# Mutating a minibinder against a DUF1579 protein

The target was a DUF1579 domain-containing protein from Acidobacteriota.

Target sequence: MRRLRRTVILTTLCLSGMLWAQNAPVPLDGPKRIFHDDLLEQLAGKWRLSGTIMGRNAEHDVQAEWVLNHQFLRVHEKEIVPAKTDAVPYEAIVMIGYDNASERYVAHWMDVYGGRVSETLGYGRRAQDAVEFVFEYPDGPFRTTFRWLPDKKQWQWLMKTKNASGIWADFGSMTLFPVQ

Starting binder sequence: MDYSFLSQYISEEEFEELLESLARKYPKARAEEVAAIEEDAVEYFASKGLTFDDEEEATALMEARYALRGYKPKKR

Every structure and binding effect described here was predicted by computation, not measured.

## Glu38Ser

Glu38, in the binder's third helix, lay against target Asn163 and hydrogen-bonded to the backbone of Ala164. Serine here was predicted to be strongly deleterious, and the starting design remained the parent. The mutant could not be placed reliably on the target, probably because serine was too short to reach that loop.

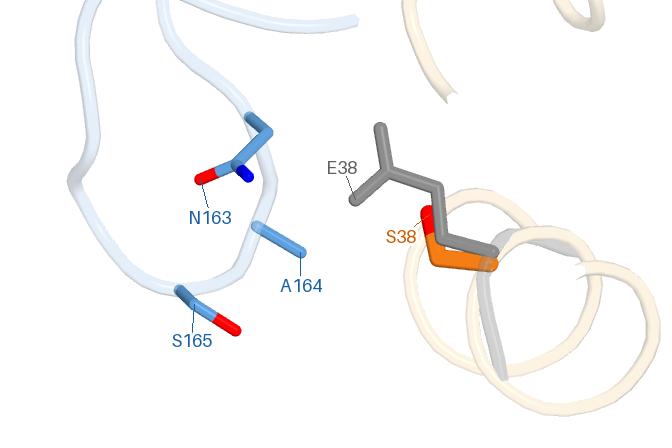
Glu38Ser laid onto the parent's pose, with the old side chain gray, the new one orange, and target Asn163, Ala164 and Ser165 blue. Throughout, dashed lines are the polar contacts of just the one model drawn; the description keeps to bonds found in a majority of the models.

## Glu63Phe and Gly70Asp

In the binder's fourth helix, Glu63 rested on target Met54, while Gly70 had no stable partner. The modelled interface improved, and this mutant became the parent. Phe63 kept the Met54 contact, and Asp70 hydrogen-bonded to target Tyr113. An aromatic ring plausibly suited methionine better than a carboxylate had, although either mutation could have supplied the gain.

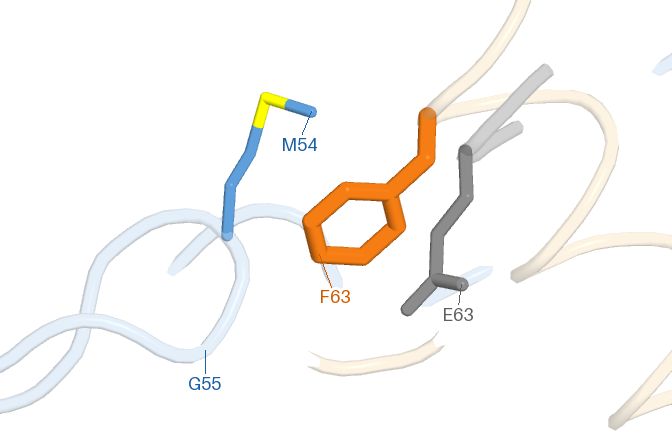
Glu63Phe beside target Met54 and Gly55.

## Asp70Glu

Binder Asp70, which touched and hydrogen-bonded to target Tyr113, was lengthened by a methylene. The change was predicted to be neutral, so aspartate stayed. Glu70 only grazed Tyr113, and binder Arg69 left that ring for a salt bridge with target Asp139. Either the changes offset each other or the hydrogen bond was worth little.

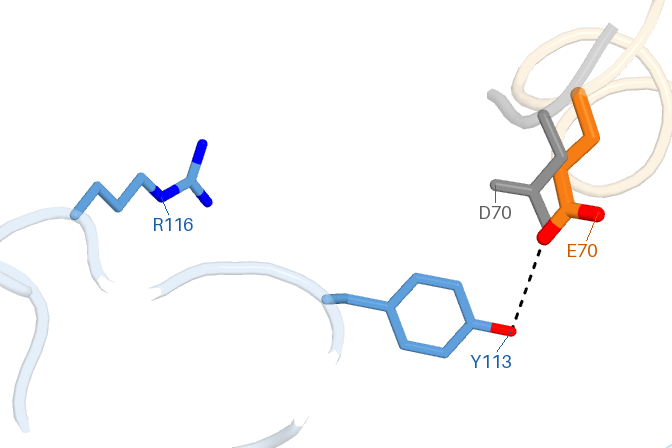
Asp70Glu with target Tyr113 and Arg116.

## Asp2Asn, Ala64Val and Arg65Lys

Binder Asp2 and Arg65 formed salt bridges with target Arg56 and Asp139, respectively; Ala64 made no lasting contact. The triple mutant was a better predicted binder and was carried forward.

Asn2 still lay against Arg56 but traded the salt bridge for a hydrogen bond to the backbone of target Met54. Lys65 kept the charge pair with Asp139, also pressing against that residue and hydrogen-bonding to its backbone. Val64 stayed off the interface. The backbone bonds may have helped, but the individual contributions could not be separated.

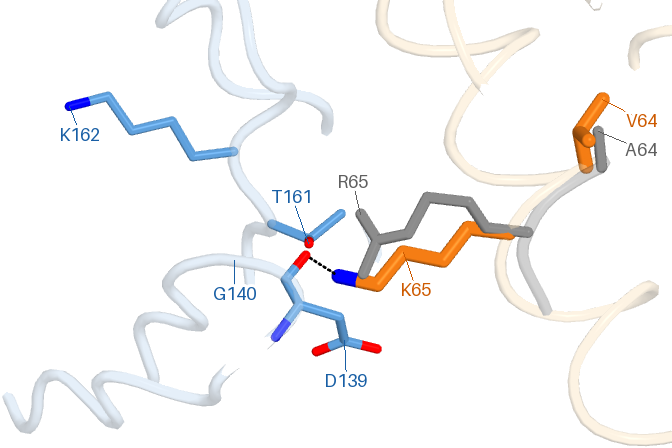
Arg65Lys and Ala64Val with target Asp139, Gly140, Thr161 and Lys162.

## Ala31Ile, Leu61Ala and Lys65Arg

In the parent, Ala31 sat against target Pro138, Leu61 brushed Asn163, and Lys65 held Asp139. Together the mutations were predicted to weaken binding greatly, and none was kept. No dependable complex emerged. Since earlier designs had tolerated arginine at 65, suspicion fell more on crowding by Ile31 or the loss of leucine's bulk at 61.

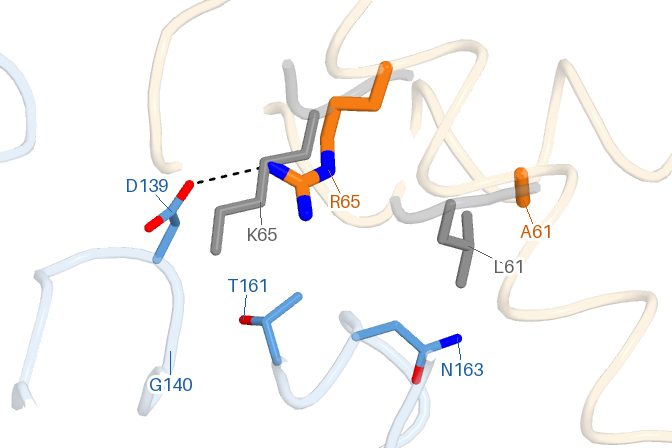
Lys65Arg and Leu61Ala with target Asp139, Gly140, Thr161 and Asn163.

## Leu61Tyr, Lys65Phe and Asp70Ala

Binder Leu61 skimmed target Asn163 and Lys65 paired with Asp139, whereas Asp70 no longer had a steady contact in this parent. The mutant was a far poorer predicted binder and was dropped. Its position on the target was uncertain. Replacing the amine beside Asp139 with a nonpolar ring was a likely cause, though the other mutations may have contributed.

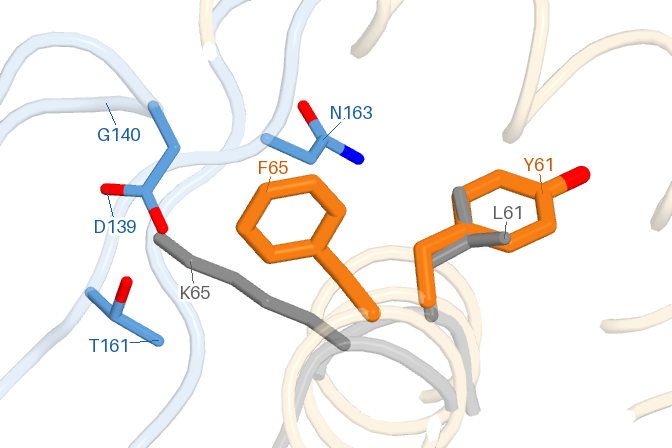
Lys65Phe and Leu61Tyr superimposed on the parent's pose, with target Asp139, Gly140, Thr161 and Asn163.

## Arg69Tyr

Binder Arg69 made only glancing contact with target Val117. Tyrosine was predicted to be harmless but offered no advantage, so arginine remained. Tyr69 leaned on target Arg116 and Asp139 and hydrogen-bonded to the latter, while binder Lys65 lost its packing there. The new contacts may simply have replaced an existing one.

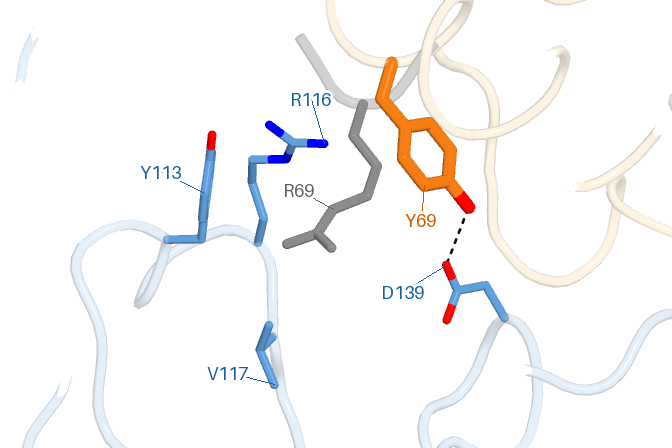
Arg69Tyr among target Tyr113, Arg116, Val117 and Asp139.

## Asn2Asp, Phe63Glu and Lys75Arg

Binder Asn2, bonded to the backbone of target Met54, and Phe63, resting on the same methionine, reverted to their starting identities. Lys75, which had no stable target contact, became arginine. The modelled interface deteriorated, and the parent stood.

Asp2 regained its salt bridge with target Arg56 but lost the backbone bond, Glu63 still touched Met54, and Arg75 remained free. The reversions seemed the likelier cause, since both brought negative charge near a hydrophobic residue.

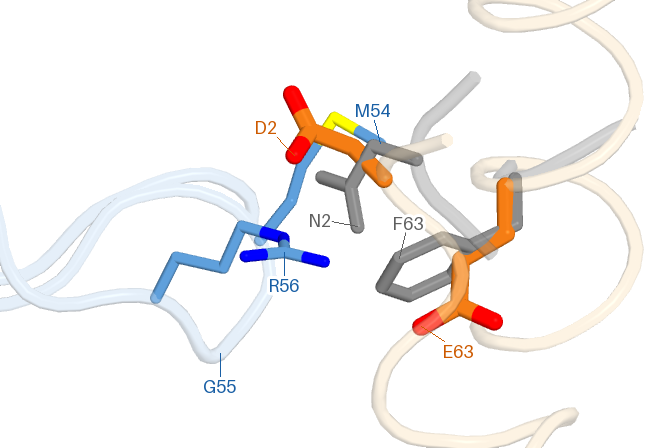
Asn2Asp and Phe63Glu around target Met54, Gly55 and Arg56.

## Phe63Ile

Here binder Phe63, lying on target Met54, was changed alone. Isoleucine was predicted to be harmful and was not retained. It scarcely reached the methionine, which suggested that hydrophobicity was insufficient without the length and flat face of the ring.

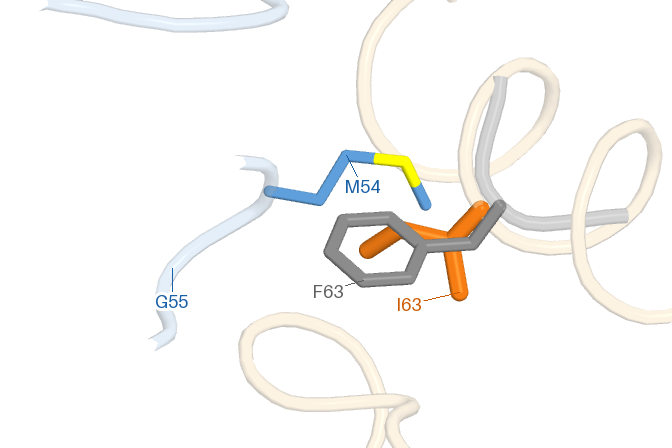
Phe63Ile next to target Met54 and Gly55.

## Ser4Asn

Ser4, in the binder's first helix, lightly touched target Met54 and Gly55. Predicted binding was essentially unchanged with asparagine, and serine stayed. Asn4 settled against Gly55, but this small contact apparently added little.

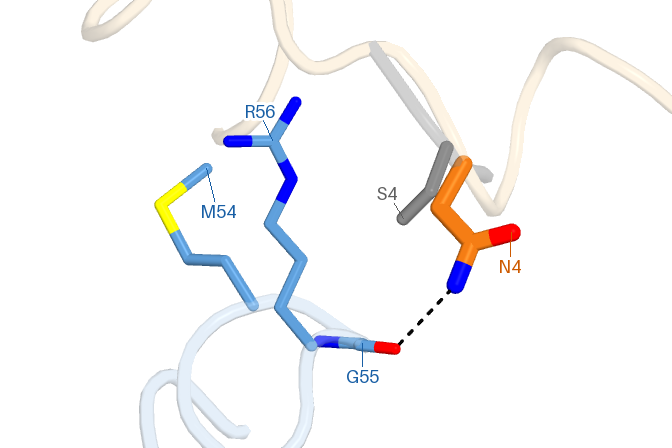
Ser4Asn with target Met54, Gly55 and Arg56.

## Lys65His and Asp70Val

Binder Lys65 engaged both the carboxylate and the backbone of target Asp139; Asp70 had no regular partner. This pair of mutations was predicted to be highly deleterious and was discarded. No trustworthy binding mode was found. Histidine, being shorter and mostly uncharged, probably could not maintain the salt bridge, although valine's low helix propensity may also have mattered.

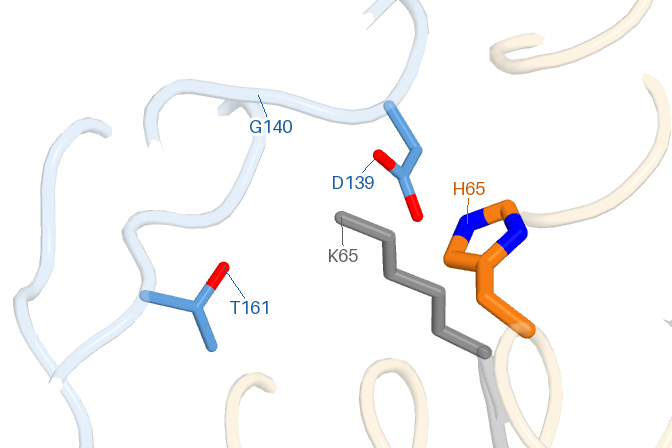
Lys65His with target Asp139, Gly140 and Thr161.

## Ala58Gly and Tyr66Ser

Binder Ala58 contacted target Ile167, and Tyr66 lay across Met54 and Phe171. Shrinking both gave a much poorer predicted binder, leaving the parent in place. The mutant had no well-defined position on the target. Serine presumably left the hydrophobic patch uncovered, while glycine removed a methyl contact and may have loosened the fourth helix.

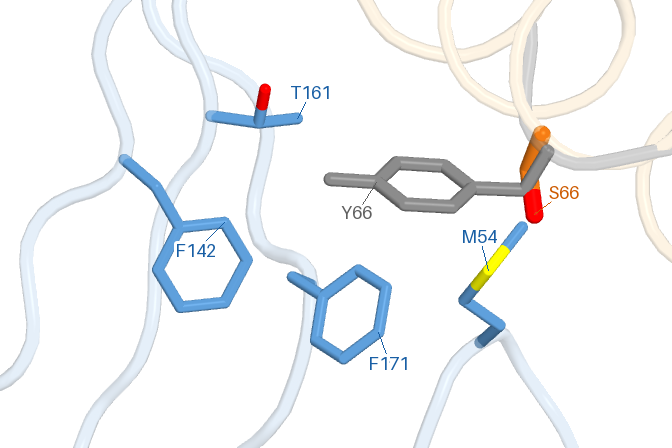
Tyr66Ser overlaid on the parent's pose, with target Met54, Phe142, Thr161 and Phe171.

## Met62Ala

Binder Met62 nestled among target Met54, Thr161, Ala169, Asp170 and Phe171. Truncation was predicted to weaken binding, so methionine was kept. Ala62 only brushed Met54, Thr161 and Ala169, and binder Lys65 lost its packing and salt bridge with target Asp139. New contacts from binder Phe63 to Gly55 and Arg69 to Tyr113 apparently could not make up for these losses.

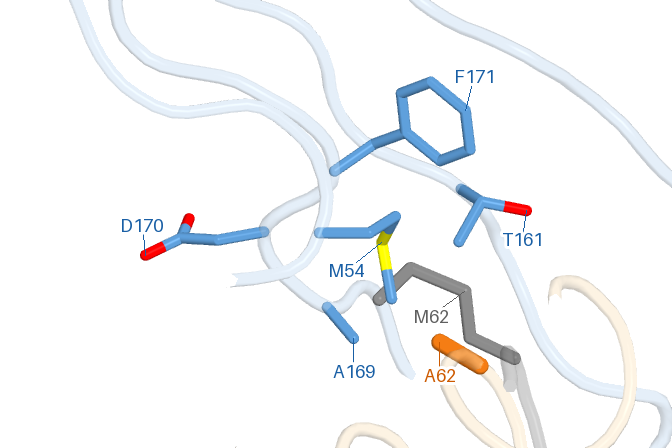
Met62Ala facing target Met54, Thr161, Ala169, Asp170 and Phe171.

## Val34Met and Phe63Val

Binder Val34 abutted target Asp139, and Phe63 covered Met54. With both replaced, the modelled interface deteriorated sharply, and the mutant was set aside. Met34 still contacted Asp139, but Val63 hardly reached Met54, and binder Asn2 lost its backbone hydrogen bond. Valine likely shared isoleucine's shortcoming at 63; the contacts did not reveal whether Met34 added to the damage.

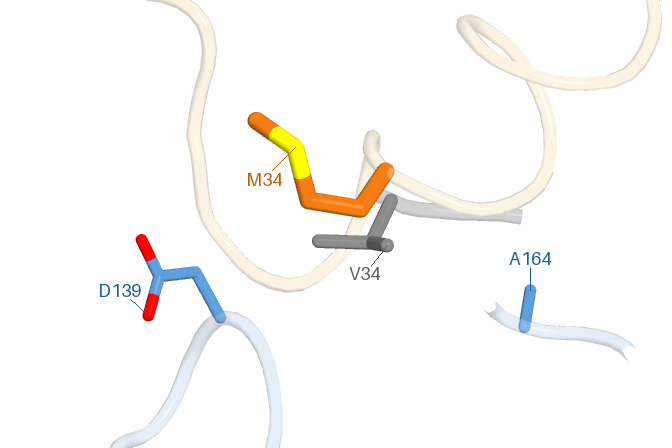
Val34Met with target Asp139 and Ala164.

## Leu61Asp

Binder Leu61 made only marginal contact with target Asn163. Aspartate was predicted to strengthen binding, and the mutation was kept. Asp61 lay against Asn163 and hydrogen-bonded to it, while binder Arg69 settled onto target Val117. The likely explanation was that a polar residue on the target had gained a hydrogen-bond acceptor, which leucine could not provide.

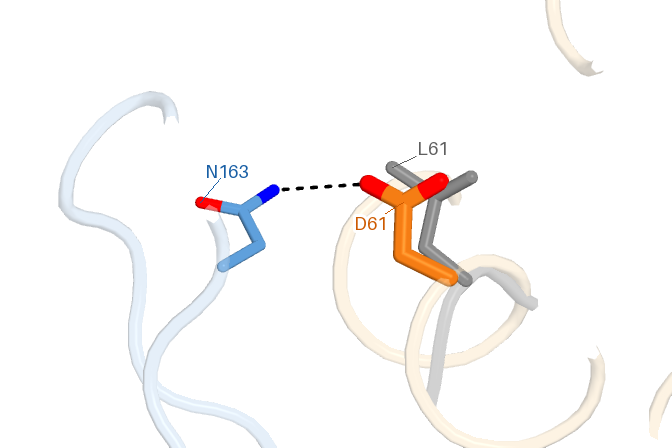
Leu61Asp beside target Asn163.

## The final design and what the target favored

The Leu61Asp mutant was the best design overall, a far better predicted binder than the start, with a confidently modelled interface. It carried Asp2Asn, Leu61Asp, Glu63Phe, Ala64Val, Arg65Lys and Gly70Asp.

Final binder sequence: MNYSFLSQYISEEEFEELLESLARKYPKARAEEVAAIEEDAVEYFASKGLTFDDEEEATADMFVKYALRDYKPKKR

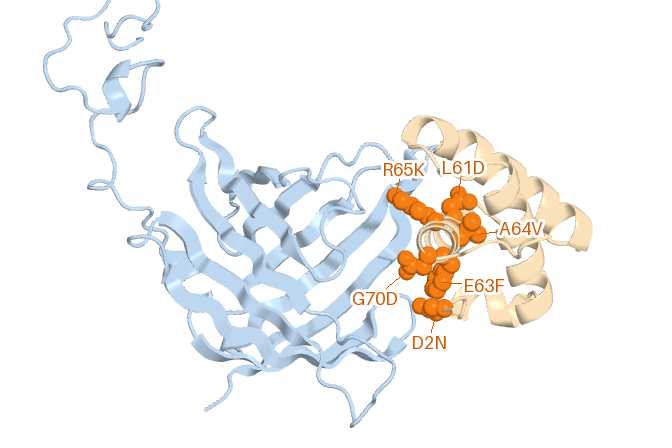
The final complex, with the target pale blue, the binder pale orange, and side chains that differ from the start as orange spheres.

The predictions favored a fourth helix presenting large, mostly nonpolar side chains to the patch around target Met54 and Phe171: methionine at 62, phenylalanine at 63 and probably tyrosine at 66, with Ala58 against nearby Ile167. Around this core they favored polar partners, namely a positive residue at binder position 65 for target Asp139, Asp61 and Glu38 for target Asn163 and Ala164, and possibly Asn2 for the Met54 backbone. Binder positions 4, 69 and 70 tolerated the single substitutions tried.

The predictions argued against shortening binder Glu38 or Met62 and against β-branched residues at 63. Less certainly, because the mutations came in combinations, they also disfavored removing the charge at 65, trimming 58 and 66, and enlarging 31 or 34.